A tyrosine set in a loop, between an asparagine and a lysine, marks one end of the binding site on this TonB C-terminal domain-containing protein from Bacteroidota. Its ring offers a nonpolar face, and its hydroxyl can form hydrogen bonds. The binder is a helical miniprotein of 87 residues. All structures and binding effects described here are computed, not measured.

Target sequence: MSDGEYMDTTSGNNEQCKEVNTYYYSVGGKYPESSSSLLKEAQIFLEKNSKTYSNNGYITFRFRINCDGKMMKKVQVLQTDENYKTNHFDKMFVNELFSFIKILDKWKIAKTKKDEPYSYITFITFKIKNGKVINIIP

Starting binder: NKELKKERAALDKEARKVLKKLGKALVEPEDVEKKEKKKLVKEAKKLLKRAKKLAKKYGVSEQYLSNYSEGLKLAVEQMEEEEDDNN

In silico complex, binder last:
Amino acid sequence: MSDGEYMDTTSGNNEQCKEVNTYYYSVGGKYPESSSSLLKEAQIFLEKNSKTYSNNGYITFRFRINCDGKMMKKVQVLQTDENYKTNHFDKMFVNELFSFIKILDKWKIAKTKKDEPYSYITFITFKIKNGKVINIIP
Amino acid sequence: NKELKKERAALDKEARKVLKKLGKALVEPEDVEKKEKKKLVKEAKKLLKRAKKLAKKYGVSEQYLSNYSEGLKLAVEQMEEEEDDNN
Repeated sequence: MSDGEYMDTTSGNNEQCKEVNTYYYSVGGKYPESSSSLLKEAQIFLEKNSKTYSNNGYITFRFRINCDGKMMKKVQVLQTDENYKTNHFDKMFVNELFSFIKILDKWKIAKTKKDEPYSYITFITFKIKNGKVINIIP
Repeated sequence: NKELKKERAALDKEARKVLKKLGKALVEPEDVEKKEKKKLVKEAKKLLKRAKKLAKKYGVSEQYLSNYSEGLKLAVEQMEEEEDDNN
């Protein structure tokens, strides 16, 4: 599937959570590590695999953070070349990045003024050059 | 290519501003007047049309072009659903 491909976290049931289609920056929900620190962690994580990759472009994971601060089940995967045309990276490489984002566990729990938790949307974009992550956005 | 990146950046900047306001209106609907909600939806739809034109101009996917254009679409859909439920 080209656009709007999805991966699953195999997470549990969260039917009690109010869903709001707002983005992380409206709720102060940027992942609480600096982009440079997160980049180093991603690079270390990927070094555990001996496979070499060579593609350039962007991989974005767009997903919802649940009321308990965990990634929700369905994660959208967007893959492009450097010019935002649809492109597909090696499936194992994408899976490695997906495994990395699944270990991130410090997402903010968003609440209304009445202290009611709700889920919100966020994303992580990996800039890839010669099969290596060179930047993480945001 | 430089032109695409420049136009994308401008689109993303405006989309972020509108999406932030839409998001606040969805989280705290009582804080935002009905007329302002409709104005925000109209502004968001205008930006979505602009994103579609930009994607067509450069032969790229609208969805992959901007992380915020998809957010605008989802926020508008939710705003319209909640307004329809309000008698």

Initially, the binder's first helix lies against that tyrosine, target Y84, and continues past target Y23 and Y25. Its third helix meets target N21, R62 and F123. Each variant is compared with the template, the best design so far. Mutations are always in the binder.

## Variant 1: The N-terminus

N1->V/K5->R/Y58->D is predicted to destabilize the complex. In helix 1, R5 loses the lysine's contact with target Y84, as does neighboring L4. V1 drifts from target N83, while position 58 in helix 2 stays peripheral. Uncovering the tyrosine may be the cost.

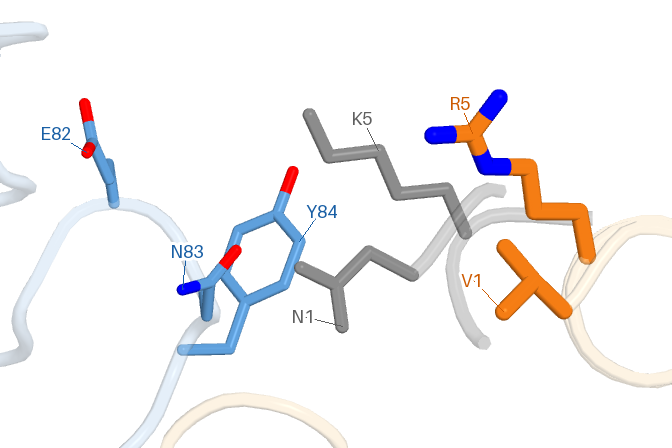
K5->R/N1->V near target E82, N83 and Y84, with old side chains gray, new ones orange and target residues blue. Only one of the repeated predictions is pictured each time, with dashes for its possible hydrogen bonds; the text goes by what most predictions agree on, which may be fewer bonds.

## Variant 2: Two histidines

K5->H/Y64->H is predicted to stabilize the complex. H5 keeps the contact with target Y84 and adds hydrogen bonds to it, N83 and the E82 backbone. H64, in the loop before helix 3, still rests against target L78, T80 and T86, and now hydrogen-bonds to T86. Imidazole combines a flat face with polar nitrogens, which plausibly suits both sites. This becomes the template.

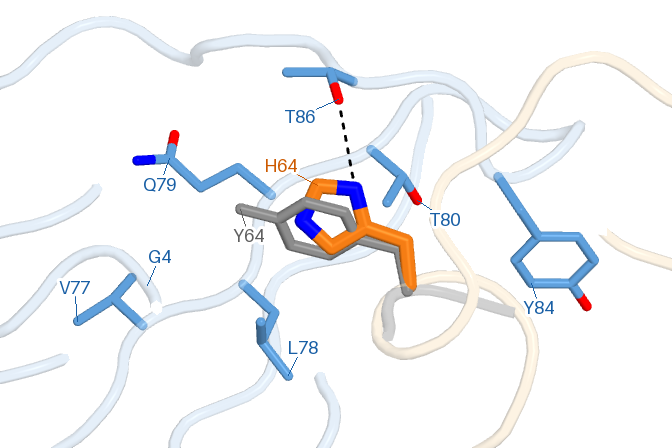
Y64->H beside target L78, T80 and T86.

## Variant 3: Helices 1 and 3

Predicted affinity is lower for L19->F/V27->T/Q78->Y. F19 extends its contacts from target Y23 to T22 and S26, but T27, ending helix 1, loses target T112. In helix 3, Y78 gives up the glutamine's hydrogen bonds to the target backbone at E19 and N21. These losses may outweigh the gain.

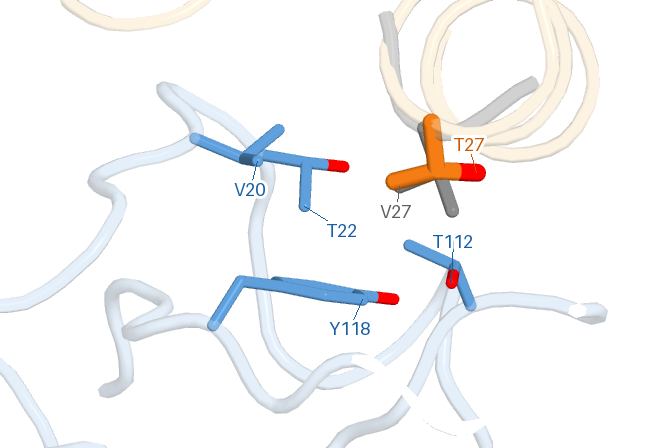
V27->T with target V20, T112 and Y118.

## Variant 4: The binder's loops

E30->D/H64->A/L65->F is predicted to destabilize the complex. A64 touches target Y84 but abandons L78, T80 and T86, probably because a methyl group cannot span that surface. Positions 30 and 65, already marginal, lose steady contact.

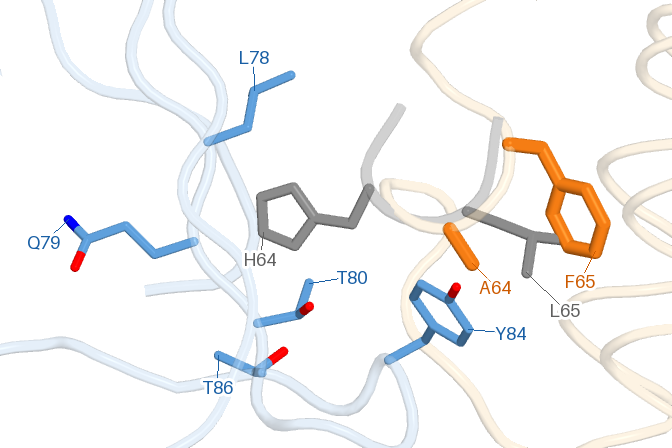
H64->A/L65->F near target L78, T80, Y84 and T86.

## Variant 5: Three alanines

With V27->A/G59->A/Q78->A, predicted affinity falls. A27 gains a backbone hydrogen bond with target K18 but loses T112, and loop position 59 stays marginal. A78 has no amide to offer the target backbone, a likely contributor.

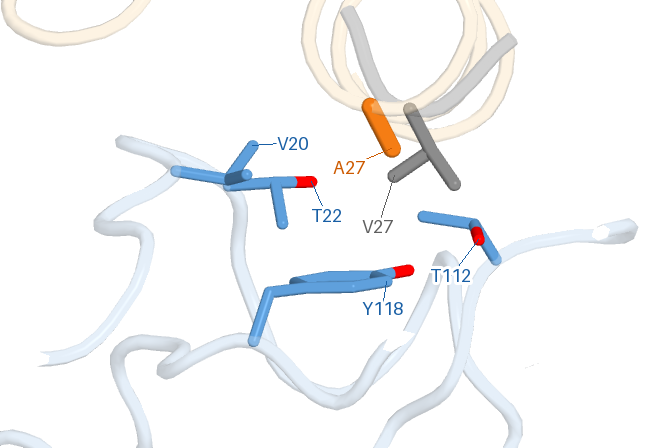
V27->A facing target V20, T112 and Y118.

## Variant 6: Positions 8 and 74

R8->W/L74->Q lowers predicted affinity. In helix 1, W8 still covers target Y84 but lacks the arginine's hydrogen bond. In helix 3, Q74 keeps target N21 and adds a hydrogen bond to R62. That addition evidently fails to offset the losses, which include binder Q63's bond to target Q76.

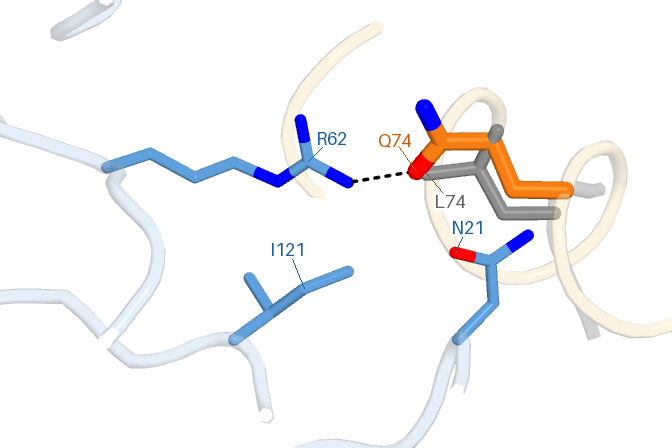
L74->Q with target N21, R62 and I121.

## Variant 7: Along helix 1

R8->Q/L26->F is predicted to destabilize the complex. Q8 touches target Y84 without hydrogen-bonding to it. F26 retains target V20 and gains a backbone hydrogen bond with K18. With gains as well as a loss, the contacts leave the result unexplained.

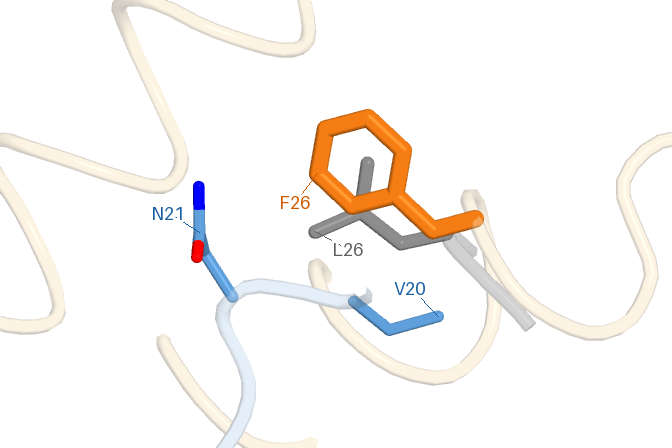
L26->F beside target V20 and N21.

## Variant 8: Positions 4 and 8

For L4->D/R8->Q, predicted affinity is lower. Q8 again lacks the hydrogen bond to target Y84, and D4 releases the leucine's hold on N83 and Y84. A short carboxylate probably prefers water to the ring's face.

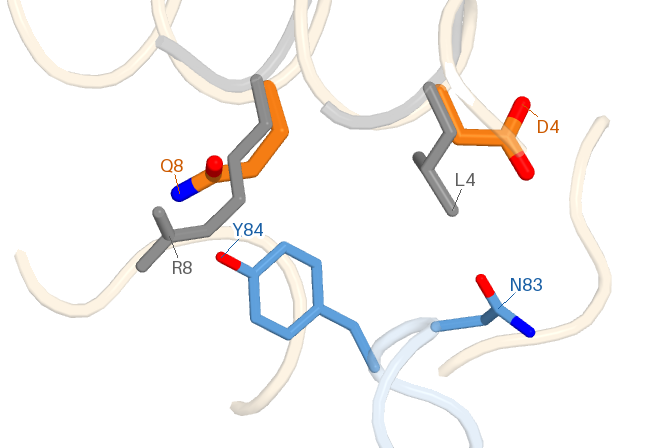
R8->Q/L4->D near target N83 and Y84.

## Variant 9: Aromatics in helix 3

Y68->F/Q78->W is predicted to destabilize the complex. F68 preserves the tyrosine's contacts with target Y23, Y25 and F123. W78 only grazes target N21 and loses the glutamine's hydrogen bonds, making it the likelier cause, though neither mutation is tested alone.

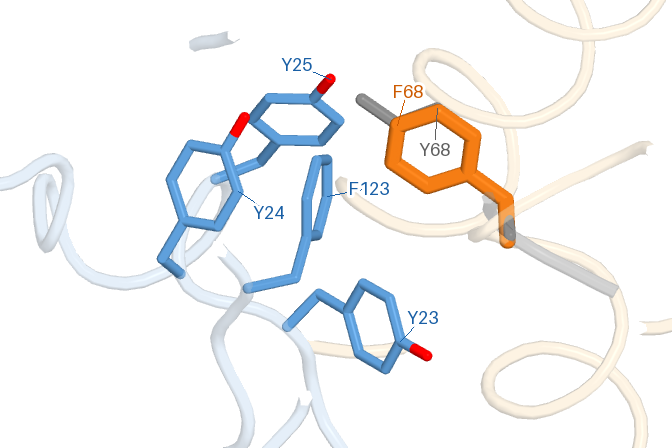
Y68->F among target Y23, Y25 and F123.

## Variant 10: Both glutamines

Predicted affinity is far lower with N1->V/Q63->H/Q78->V. V1 settles against target N83, but loop residue H63 loses the hydrogen bond to target Q76 and most contact with L78. V78 cannot bond to the target backbone as glutamine does. Removing polar anchors in separate regions may explain the large drop.

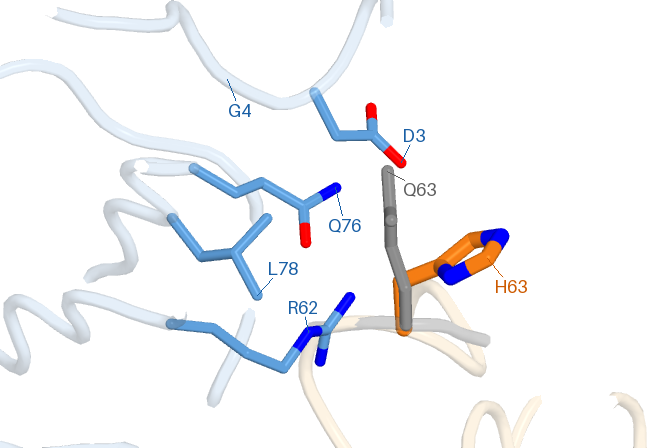
Q63->H near target D3, Q76 and L78.

## Variant 11: Two phenylalanines

L4->F/Y58->F leaves predicted affinity essentially unchanged, so the template stands. F4 loses target N83 but still covers Y84, suggesting room for different nonpolar shapes. Position 58 continues to brush target K85.

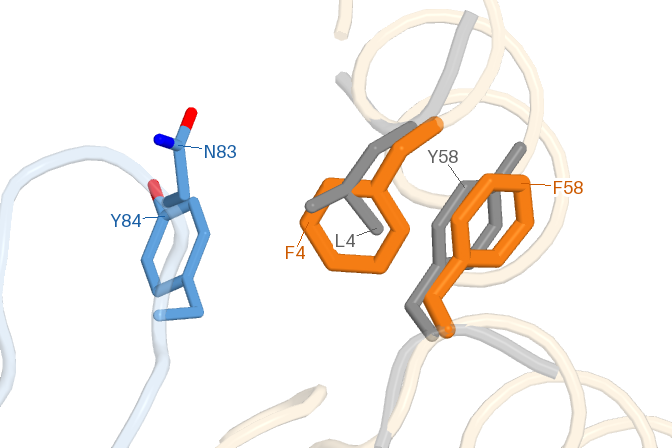
L4->F/Y58->F with target N83 and Y84.

## Variant 12: Positions 19, 28 and 75

L19->F/E28->M/A75->R is predicted to destabilize the complex severely. No reliable binding arrangement emerges, so new contacts cannot be assigned. In the template, L19 touches target Y23, loop residue E28 hydrogen-bonds to the target K113 backbone, and A75 in helix 3 lies near target N21. Lost negative charge or crowding by arginine could contribute.

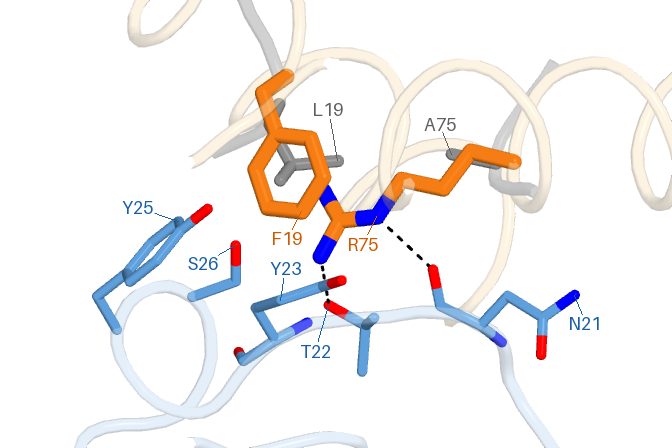
L19->F/A75->R near target N21, Y23 and Y25.

## Variant 13: Redistributing charge

With R8->Y/H64->K/Y68->D, predicted affinity is about the same. Y8 keeps contact with target Y84, without the hydrogen bond. K64 retains target L78 and T80, exchanging T86 for a salt bridge with D3. D68 leaves target Y23 and F123 but hydrogen-bonds to Y25. Gains and losses may cancel, and the template is retained.

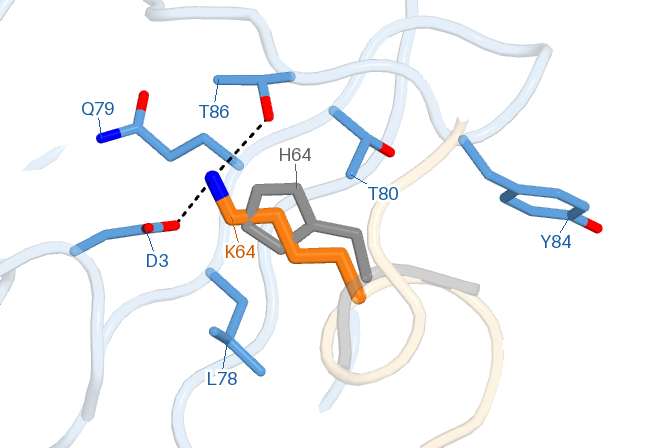
H64->K with target D3, L78, T80 and T86.

## Variant 14: Positions 27 and 71

V27->G/G71->N is predicted to destabilize the complex. Without a side chain, G27 scarcely reaches target V20, T112 and Y118. In helix 3, N71 gains a hydrogen bond to target R62, while binder N67 loses its backbone bond with target Y23. As with threonine and alanine, position 27 seems to miss valine's nonpolar bulk.

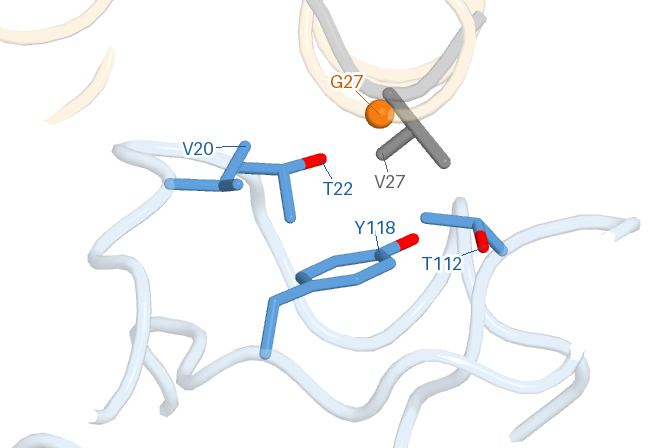
V27->G opposite target V20, T112 and Y118.

## Variant 15: Positions 19, 68 and 70

Predicted affinity is higher for L19->N/Y68->E/E70->Q. N19 and E68 both hydrogen-bond to target Y25 and lie against it, giving up contact with Y23 and, for E68, F123. Q70, in helix 3, moves from target S2 to R62. An amide and a carboxylate plausibly suit a tyrosine's polar edge, although no mutation can be credited individually. All three enter the template.

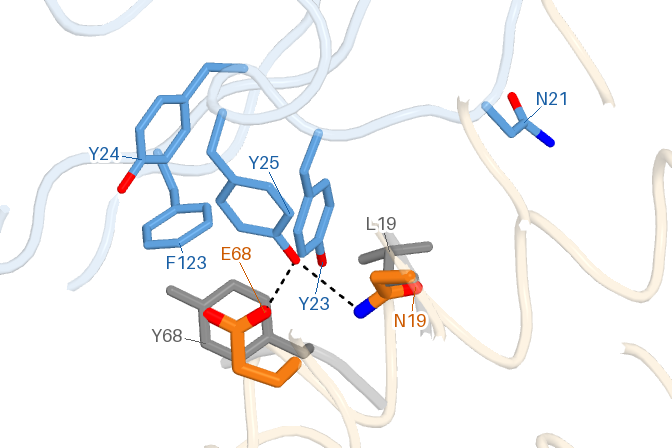
Y68->E/L19->N around target Y23, Y25 and F123.

## Variant 16: Positions 19, 64 and 67

N19->L/H64->F/N67->P lowers predicted affinity. L19 regains target Y23, but both it and binder E68 lose their hydrogen bonds to Y25. F64 keeps target L78 and T80 and adds T86. P67, in helix 3, retains target Y23 and F123 but drops the bond to R62. Added nonpolar contact apparently does not repay these polar losses.

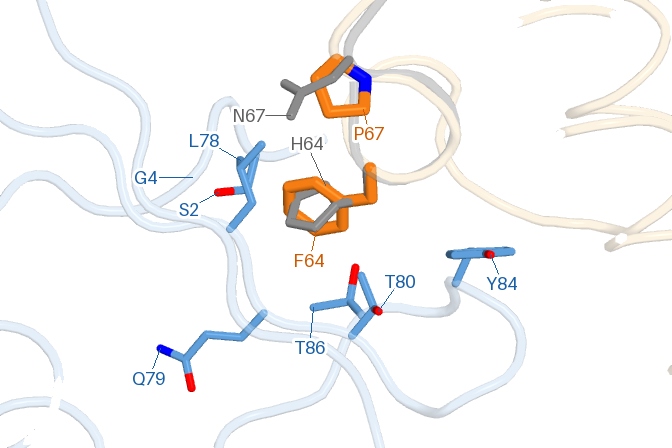
H64->F/N67->P near target L78, T80 and T86.

## Variant 17: Positions 4 and 75

L4->I/A75->S is predicted to leave the complex about as stable as before. I4 covers target Y84 but loses N83, as phenylalanine did. S75 adds a hydrogen bond to the target N21 backbone without evident net benefit. Neither is carried forward.

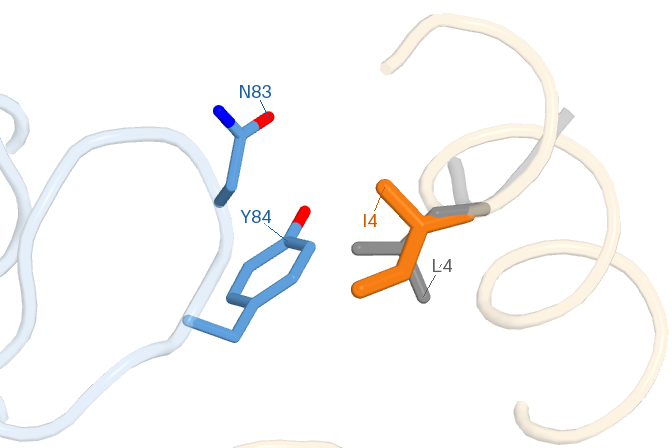
L4->I beside target N83 and Y84.

## Variant 18: Positions 16 and 78

Predicted affinity holds steady with R16->K/Q78->S. In helix 1, K16 lies against target Y25 as arginine does. S78 loses target E19 and V20 but hydrogen-bonds to N21, which may explain why serine is tolerated where tyrosine, alanine, tryptophan and valine accompany declines. The template stays.

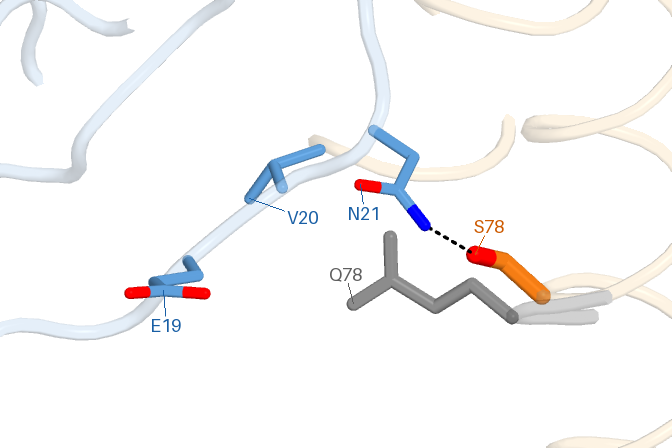
Q78->S with target E19, V20 and N21.

## What the site favors

The best design is variant 15, carrying K5->H/L19->N/Y64->H/Y68->E/E70->Q. Its predicted affinity is far higher than the starting binder's, and its interface is modelled with confidence.

Final binder: NKELHKERAALDKEARKVNKKLGKALVEPEDVEKKEKKKLVKEAKKLLKRAKKLAKKYGVSEQHLSNESQGLKLAVEQMEEEEDDNN

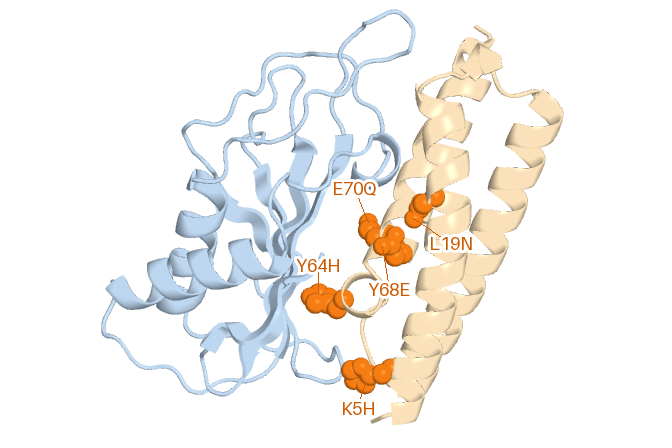
The final complex, with the target pale blue, the binder pale orange and side chains that differ from the start as orange spheres.

The predictions favor surrounding the target's tyrosines with both close packing and hydrogen bonds. Around target Y84, that means a nonpolar residue at binder position 4 and histidine at 5, with arginine a sound choice at 8. Around target Y25, it means asparagine at 19 and a carboxylate at 68, with Q70 nearby against target R62.

Elsewhere, the models favor binder V27 against target T112 and Y118, Q63 bonding to target Q76, and a sizeable polar residue at 64 across target L78 and T80. Position 78 should hydrogen-bond to target N21, and E28 and N67 are worth preserving. Because mutations come in groups, these preferences remain inferences. They argue against aspartate at 4, small residues at 27 or 64, aromatic or aliphatic residues at 78, and trading established hydrogen bonds for hydrophobic bulk.